# Sequence changes at the interface between an antibody Fv and a DUF6455 domain-containing protein

## The sequences and the site

The target was the DUF6455 domain-containing protein from *Yoonia sediminilitoris*, and the sequence used may be a single domain of it. The binder was an antibody Fv, with a heavy chain (HC) and a light chain (LC).

Target sequence: MKPMGEPRKHYWQVLKMANATGTPLQAAFEDGDLGSADFADLITKCQRCPQPEKCSVILDRVRKLPDTPDFCPNRETYARLRRQA

Starting binder: VH: DVQLQESGPSLVKPSQTLSLTCSVTGDSISSRHWSWIRKFPGNRLEYMGYVSYSGDAFYNPSLKSRISITRDTSKNQYYLDLNSVTTEDTATYYCANNAFFYWGQGTLVTVSA VL: DIVLTQSPATLSVTPGNSVSLSCRASQSVAFFFHWYQQKSHESPRLLIKAATKLFSGIPSRFSGSGSGTDFTLSINSVETEDFGMYFCQQLIMPPTTFGGGTKLEIK

Computed backbone of the complex, before any changes:
């Protein structure tokens, strides 16, 4: 079992990835489409990321991505939230 | 409108399992996460955990291995089981939707010999 | 866990006056933050979602401000039905946590 990453680091990673991919987390939260449990799930999946160092490098170097990287365990959730917006 | 309603016994003996049901109308439980919260005497609220849209669960570490949250999508219900209760588990138990926009009415469970 | 500290614990007010209730988080929760009212024998009632957004059906005398770590619930011209408990909640870091509450009571 892989060790889980720190929760504080991973909520920043979730926010950065959402911003980089144009995923509207704030609007979804305000509308009730993203609740506390959904955000907890995003963080938990991010803690189990197979490539957390690669994710950090990408997010430190670019501000915008055309889509969520394939390795990201949250990629389908981000895509769904973008479609719903 | 989403409506949630808790049901179950109001009195449980120490060492037994506290078992509650949340009945949901106005939304399908298979499309969202659903939560349990409790309020102790003295007005302290504690988040207990959730069951996900896929049937997986998350539990507050404060409850460790005593808690189980499950669901039955055919009945549109989800459940709380809290094992090995003590008088410190006396509380009003609430179910709530994913966004915490909608809460059940709450059910007081007293743990007493 | 993120600790939410509400102050004051009790606030006495004469109806018609305005009040502010404070909630401070032990670390930033951004806008993932709700305010609730709870009267005796009732379930929590969401007042303010996402720190500043008035929930549907809530009177406009309620408002929320702040972000990050410092949050304020304001009630302009308190009415008699406003007395009760008020709780804050952070929703960014699992497990979601609640403040200890502020009791709003008649002076």
């Amino acid at each position: 079992m892989k060790p889980m990453g720190e929760p504080r680091k991973h909520y920043w990673q979730v926010l950065k990835m959402a911003n980089a991919t144009g995923t509207p987390l704030q609007a979804a939260f305000e509308d009730g489409d993203l609740g506390s449990a959904d955000f907890a799930d995003l963080i938990t999946k991010c803690q189990r990321c197979p490539q957390p160092e690669k994710c950090s490098v990408i997010l430190d170097r670019v501000r915008k991505l055309p889509d969520t990287p394939d390795f990201c365990p949250n990629r389908e959730t981000y895509a769904r939230l973008r479609r719903q917006a | 409108d989403v409506q949630l309603q808790e049901s179950g016994p109001s009195l449980v003996k120490p060492s037994q399992t506290l078992s509650l049901t949340c009945s949901v109308t106005g939304d399908s439980i298979s499309s969202r996460h659903w939560s349990w919260i409790r309020k102790f005497p003295g007005n302290r609220l504690e988040y207990m955990g959730y069951v996900s849209y896929s049937g997986d669960a998350f539990y507050n570490p404060s409850l460790k291995s005593r808690i189980s949250i499950t669901r039955d999508t055919s009945k549109n219900q989800y459940y709380l089981d809290l094992n090995s209760v003590t008088t410190e588990d006396t509380a009003t138990y609430y179910c709530a939707n994913n966004a915490f926009f909608y809460w059940g009415q709450g059910t007081l469970v007293t743990v007493s010999a | 866990d993120i600790v939410l500290t509400q102050s004051p614990a009790t606030l006495s007010v004469t109806p018609g006056n305005s009040v502010s209730l404070s909630c401070r988080a032990s670390q930033s929760v951004a806008f993932f933050f709700h305010w609730y009212q709870q009267k005796s024998h009732e379930s929590p009632r969401l007042l303010i979602k996402a720190a500043t957004k008035l929930f549907s059906g809530i009177p406009s005398r309620f408002s929320g401000s702040g972000s990050g770590t410092d949050f304020t619930l304001s009630i302009n011209s308190v009415e008699t039905e406003d007395f009760g408990m008020y709780f804050c909640q952070q929703l960014i870091m699992p497990p979601t946590t609640f403040g200890g509450g502020t009791k709003l009571e008649i002076k």

Residues are numbered sequentially along each chain. Those labelled HC or LC belong to the binder; all others belong to the target.

The site was mostly helical, with a short loop at Gly32, Leu34 and Gly35. It combined a greasy, partly aromatic surface (Tyr11, Leu15, Leu25, Phe29, Phe39) with acidic residues (Glu30, Asp31, Asp38) and small ones (Ser36, Ala37, Ala40). In the starting model, the light chain covered most of the greasy surface, and LC Lys49 and LC Lys53 lay against Glu30. The heavy chain covered the loop and the helix after it.

Structures and binding effects alike were computed, not measured, so every effect below is a prediction, and whether any of these designs binds is unknown.

## The light chain over Tyr11 and Phe39

The first variant carried one mutation in the third light-chain loop, LC I92V. LC Ile92 had packed against Tyr11 and Phe39. Seemingly, the variant's predicted affinity for the target was higher than that of the starting design, and it became the best design so far. LC Val92 kept both contacts, and LC Gln27 now lay against Arg8. The shorter side chain may simply have fitted better between the two rings, though the contacts hardly distinguish the two residues.

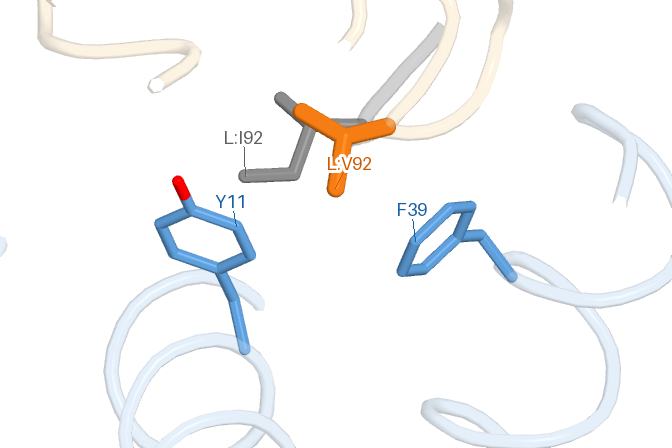
Close-up of LC I92V with Tyr11 and Phe39, showing the old side chain in gray, the new one in orange and the target's residues in blue. These views use one predicted model apiece and draw its polar contacts as dashes; the description keeps to bonds found in a majority of the models.

The next variant combined HC N98L, LC F32I, LC V92W and LC M93Y. HC Asn98 had packed on Gly35 and hydrogen-bonded to Asp38; LC Phe32 had sat among Leu15, Leu25, Phe29 and Phe39; LC Val92 had touched Tyr11 and Phe39, and LC Met93 had touched Pro7 and Tyr11. Under these four mutations, predicted affinity went down sharply, and the design with LC Val92 was kept. The model did not place this variant reliably, so its new contacts cannot be described, nor the loss assigned to any one mutation.

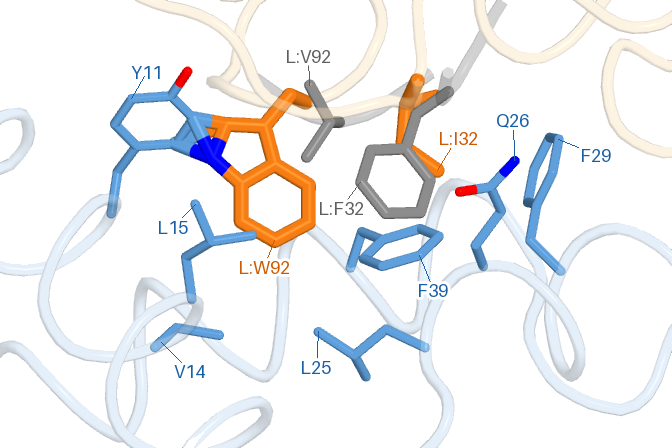
Close-up of LC F32I and LC V92W, with Tyr11, Leu15, Leu25, Phe29 and Phe39 among the target residues drawn.

## The greasy cluster around LC position 32

LC F32I was then made alone, replacing the aromatic ring in the first light-chain loop that had packed on Leu15, Leu25, Phe29 and Phe39. The mutation was predicted to worsen binding, and the best design so far stood. LC Ile32 still met Phe29 and Phe39 but no longer Leu15 or Leu25, while LC Phe31 gained contact with Phe29. A branched aliphatic chain probably covered this surface less fully than a flat ring.

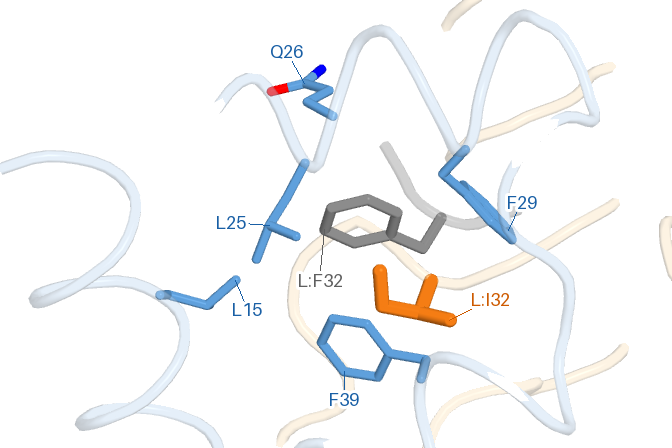
Close-up of LC F32I with Leu15, Leu25, Phe29 and Phe39 among the target residues drawn.

LC F32R put a long, positively charged side chain at the same position. The variant was flagged as probably far looser than the best design so far, which was retained. LC Arg32 lay against Phe29 and Phe39 only. A salt bridge formed elsewhere, between HC Arg32 and Asp33, but the backbone hydrogen bond from LC Ser28 to Tyr11 was lost, as was the contact of LC Val92 with Phe39. The likely reason is that a charge is poorly accommodated among greasy side chains.

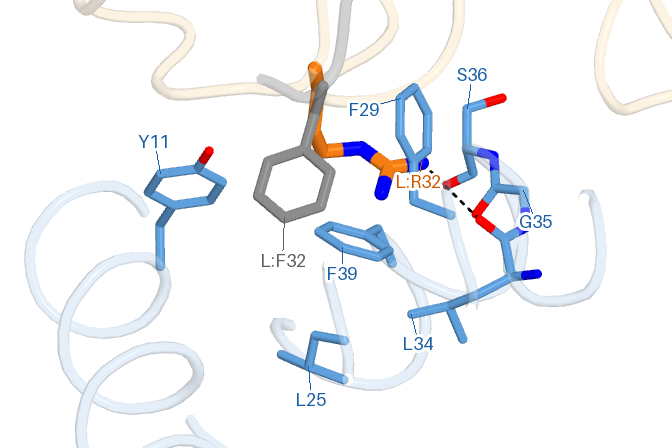
Close-up of LC F32R, with Tyr11, Leu25, Phe29 and Phe39 among the target residues drawn.

LC F32L tested the other common aliphatic side chain against the same four contacts. The mutation rendered the binder less potent in the predictions, and LC Phe32 was kept. LC Leu32 packed on Tyr11, Phe29 and Phe39, and LC Phe31 moved onto Leu25 and Phe29. The LC Ser28 hydrogen bond and the contact between LC Val92 and Phe39 disappeared. As with isoleucine, the missing aromatic ring is the simplest explanation.

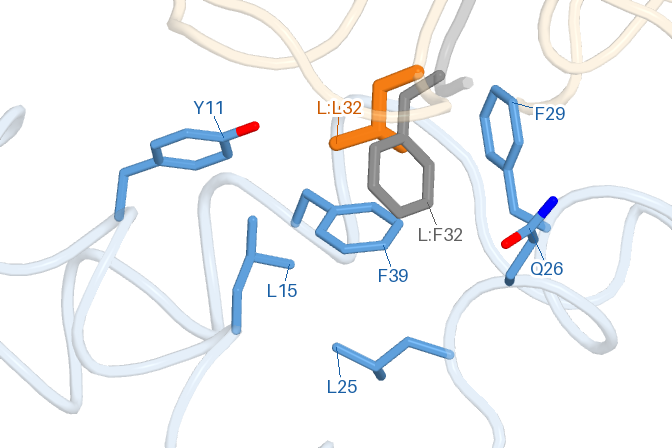
Close-up of LC F32L with Tyr11, Leu15, Leu25, Phe29 and Phe39 among the target residues drawn.

## The heavy-chain tip and the neighbouring light-chain loops

HC F101N changed the third heavy-chain loop, where HC Phe101 had packed on Asp31 and Gly32. The predicted effect on affinity was strongly detrimental, and the mutation was not carried forward. The new side chain had no dependable placement. Asparagine is smaller and polar, so it probably could not replace the surface that the ring had covered.

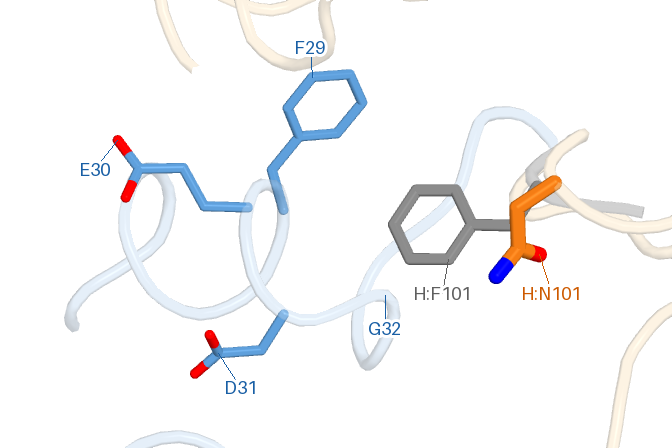
Close-up of HC F101N, with the variant laid onto the earlier design's pose and Phe29, Glu30, Asp31 and Gly32 drawn.

A four-part variant joined HC F100L, LC S28N, LC A30T and LC K53R. HC Phe100 had only grazed Ser36 and LC Ala30 only grazed Tyr11; LC Ser28 had made its backbone hydrogen bond to Tyr11, and LC Lys53 had packed on Glu30. Seemingly, the variant's predicted affinity was much lower than that of the best design so far, which was unchanged. LC Thr30 gained a hydrogen bond to Tyr11 and LC Arg53 a salt bridge with Glu30, whereas HC Leu100 and LC Asn28 made no lasting contact. The new polar contacts evidently did not compensate, but the mutation responsible cannot be identified.

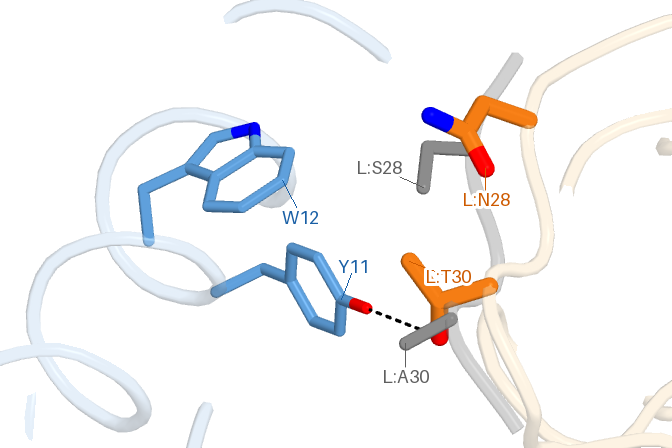
Close-up of LC S28N and LC A30T with Tyr11 and Trp12 drawn.

## HC Tyr50 and the helix at Ala37

HC Y50D altered the second heavy-chain loop, where HC Tyr50 had packed on Ala37. Under this mutation, predicted affinity went down, and the tyrosine stayed. HC Asp50 only brushed Ala37, and the LC Ser28 hydrogen bond to Tyr11 was lost, although LC Phe31 gained contact with Phe29. A short, charged side chain probably offered too little surface to the alanine.

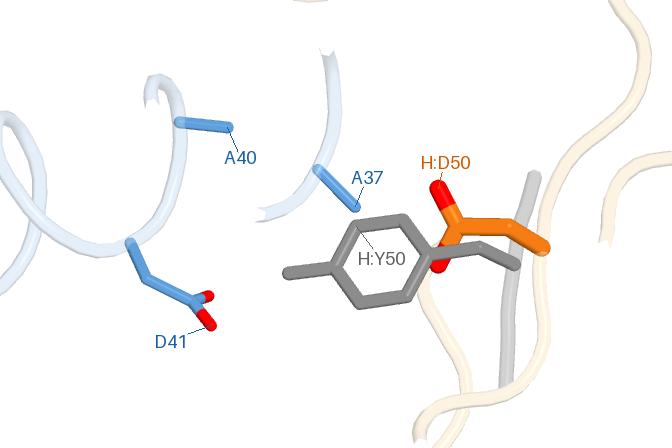
Close-up of HC Y50D with Ala37, Ala40 and Asp41 drawn.

The following variant combined HC Y50T, LC F31L, LC K53R and LC L91N. In addition to the contact of HC Tyr50, the original residues had supplied packing on Gln26 (LC Phe31), on Glu30 (LC Lys53), and on Phe29 and Ser36 (LC Leu91). Together the mutations were predicted to worsen binding greatly, and none was kept. With no trustworthy placement of the variant, the contacts leave the loss unexplained.

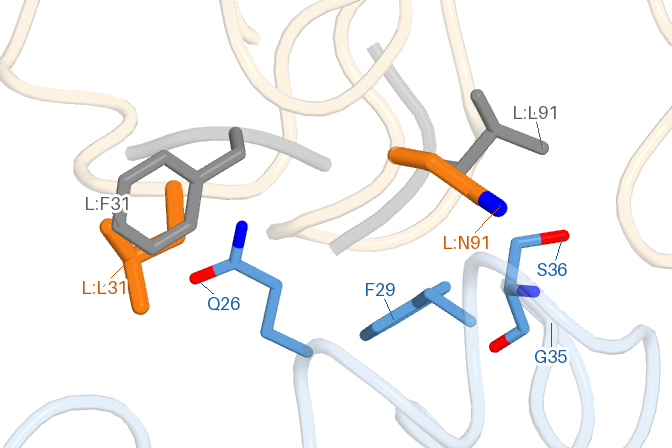
Close-up of LC F31L and LC L91N with Gln26, Phe29, Gly35 and Ser36 drawn.

Another combination, confined to the light chain, was V29E, F32Y, L91D and P94L. LC Val29 had barely met Tyr11, LC Phe32 had filled its greasy cluster, LC Leu91 had packed on Phe29 and Ser36, and LC Pro94 on Ala40. This variant was flagged as probably far looser than the best design so far, which again remained in place. Its position was not resolved with confidence. Two new acidic groups near a greasy surface may have contributed, but no mutation was isolated.

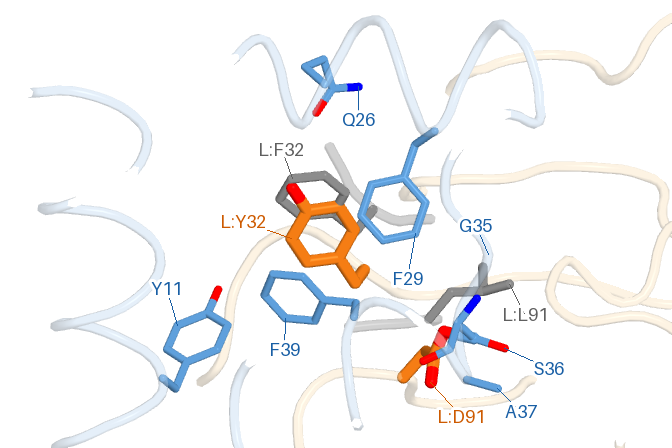
Close-up of LC F32Y and LC L91D, with Tyr11, Phe29, Ser36 and Phe39 among the target residues drawn.

## The third heavy-chain loop and the light-chain flank

The next variant contained HC R32K, HC N98D, HC A99S and LC A30L. HC Arg32 had made no steady contact; HC Asn98 had packed on Gly35 and hydrogen-bonded to Asp38; HC Ala99 had packed on Gly32, and LC Ala30 had grazed Tyr11. The four mutations rendered the binder more potent in the predictions, and all were carried forward. The side chain of HC Asp98 hydrogen-bonded to the backbone of Ser36, Ala37 and Asp38, and its own backbone paired with that of Ser36. LC Leu30 packed on Tyr11. These contacts plausibly outweighed the like charge of nearby Asp38, but credit cannot be divided among the four.

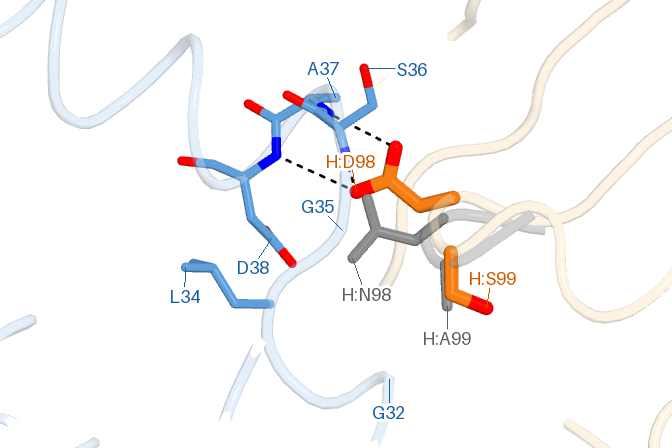
Close-up of HC N98D and HC A99S, with Gly32, Gly35, Ser36, Ala37 and Asp38 among the target residues drawn.

LC A51G then changed a residue in the second light-chain loop that had no steady contact with the target. The predicted effect on affinity was beneficial, and LC Gly51 joined the best design so far. The glycine made no contact either. LC Phe31 gained packing on Leu25, while that of HC Ser99 on Gly32 thinned. These small shifts do not clearly explain the gain.

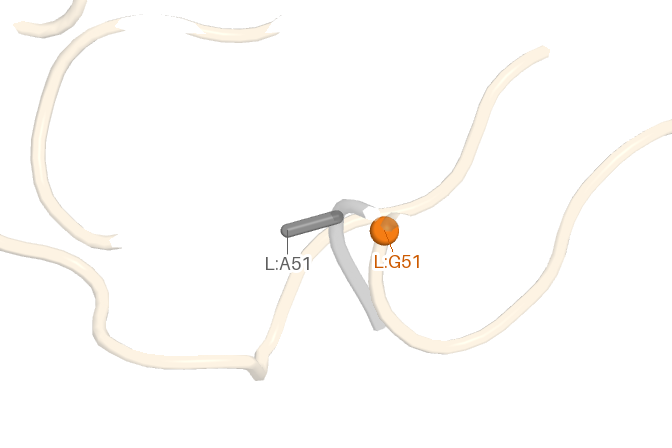
Close-up of LC A51G, where no target residue is close enough to be drawn.

## The surface from Ser36 to Ala40

LC P94I replaced the proline that had packed on Ala40. Seemingly, the variant's predicted affinity was about the same as that of the best design so far, and the proline was retained. LC Ile94 touched Ala37 as well as Ala40. Both side chains are nonpolar, which probably suits the small alanines about equally.

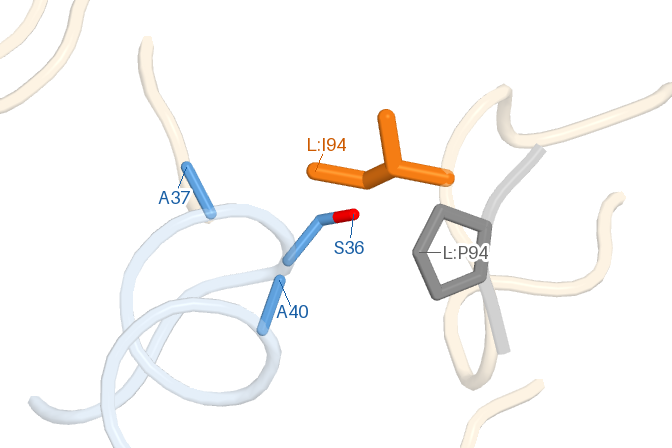
Close-up of LC P94I with Ser36, Ala37 and Ala40 drawn.

HC Y50L returned to the tyrosine that had packed on Ala37. Under this mutation, predicted affinity went down, so HC Tyr50 was kept. HC Leu50 scarcely reached Ala37. HC His33 lost its packing on Asp38, and HC Asp98 lost both its packing on Ser36 and its side-chain hydrogen bond to that residue's backbone. Since leucine is greasy yet still fell short, the breadth of the aromatic ring probably matters here.

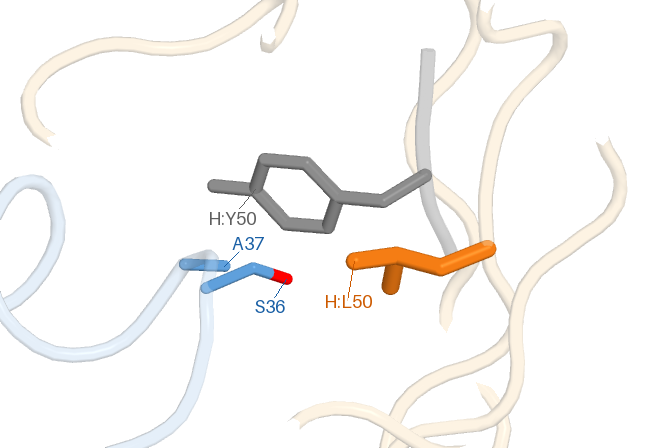
Close-up of HC Y50L with Ser36 and Ala37 drawn.

## Both chains around the Gly32 loop

One further variant joined HC K32R, HC Y53S, HC S99A and LC V92I. HC Lys32 had made no steady contact, HC Tyr53 had grazed Asp41 and Lys45, HC Ser99 had grazed Gly32 and Gly35, and LC Val92 had packed on Tyr11 and Phe39. The combination was predicted to worsen binding, and the best design so far stood. HC Arg32 hydrogen-bonded to the backbone of Gly32, HC Ala99 packed on Gly32, and LC Ile92 kept the contacts of valine, but HC Ser53 touched nothing. The whole pose shifted, and HC Asp98 lost its backbone pairing with Ser36 and its hydrogen bond to the backbone of Asp38. That weakened network may account for the result, though not for which mutation caused it.

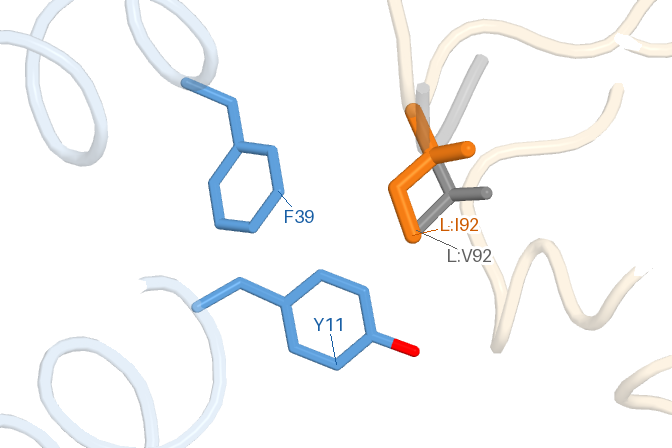
Close-up of LC V92I with Tyr11 and Phe39 drawn.

The variant after it carried HC S99F, LC L30F, LC A50R and LC L91P. HC Ser99 had grazed Gly32 and Gly35, LC Leu30 had packed on Leu15, LC Ala50 on Phe29 and Glu30, and LC Leu91 on Phe29 and Ser36. This variant was flagged as probably far looser than the best design so far, and it was set aside. It nevertheless gained contacts: HC Phe99 packed on Gly32, Leu34 and Gly35, LC Phe30 reached Trp12, LC Arg50 formed a salt bridge with Glu30, and the backbone of LC Pro91 hydrogen-bonded to Ser36. In exchange, HC Asp98 lost its hydrogen bond to the backbone of Asp38, HC Phe101 its packing on Asp31, and LC Phe31 its packing on Leu25. The added bulk may have disturbed these established contacts, but the mutations were not separated.

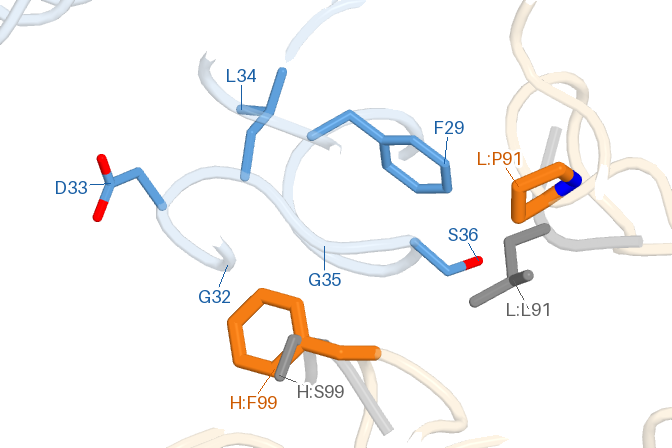
Close-up of HC S99F and LC L91P, with Phe29, Gly32, Leu34, Gly35 and Ser36 among the target residues drawn.

## The resulting binder

The overall best was the design completed by LC A51G. It differed from the start by HC R32K, N98D and A99S and by LC A30L, A51G and I92V, and its predicted affinity was far higher than that of the starting design.

Final binder: VH: DVQLQESGPSLVKPSQTLSLTCSVTGDSISSKHWSWIRKFPGNRLEYMGYVSYSGDAFYNPSLKSRISITRDTSKNQYYLDLNSVTTEDTATYYCANDSFFYWGQGTLVTVSA VL: DIVLTQSPATLSVTPGNSVSLSCRASQSVLFFFHWYQQKSHESPRLLIKAGTKLFSGIPSRFSGSGSGTDFTLSINSVETEDFGMYFCQQLVMPPTTFGGGTKLEIK

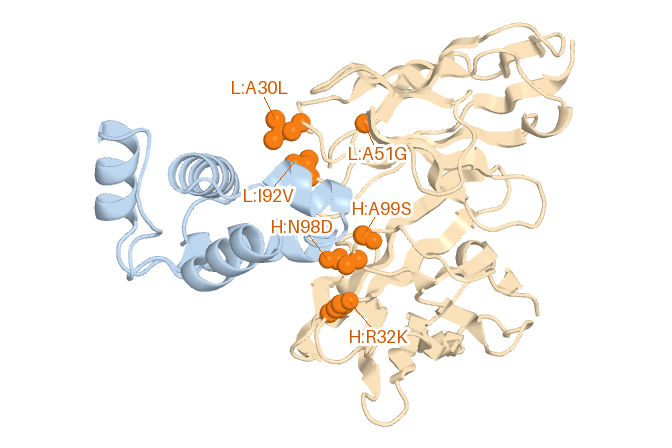
The whole final complex, with the target in pale blue, the binder in pale orange and the side chains that differ from the start as orange spheres.

## What this target favours in a binder

The predictions favoured an aromatic side chain at LC position 32, against Phe29 and Phe39. Isoleucine and leucine were each worse there, and arginine much worse; tyrosine was tried only in a combination. HC Tyr50 likewise appeared to need its broad ring over Ala37, as neither aspartate nor leucine replaced it. HC Phe101 supplied aromatic surface beside Asp31 and Gly32, where asparagine was strongly disfavoured.

At HC position 98, a side chain able to hydrogen-bond to the backbone from Ser36 to Asp38 looked promising. The evidence for aspartate is indirect, since it arrived with three other mutations. At LC position 92, compact valine was preferred to isoleucine when tested alone, whereas LC position 94 accepted either proline or isoleucine over Ala40. Glycine at LC position 51 was favoured for reasons the contacts do not show.

LC Leu91 and the lysines facing Glu30 belong to the predicted interface, but LC Leu91 and LC Lys53 were changed only in combinations, and LC Lys49 not at all, so their individual importance remains open. The predictions advise against placing charge in the greasy cluster or trimming the aromatic residues that cover the site. They also suggest that a new salt bridge or hydrogen bond is no assurance of a gain, since several variants acquired one and were still predicted to bind less well.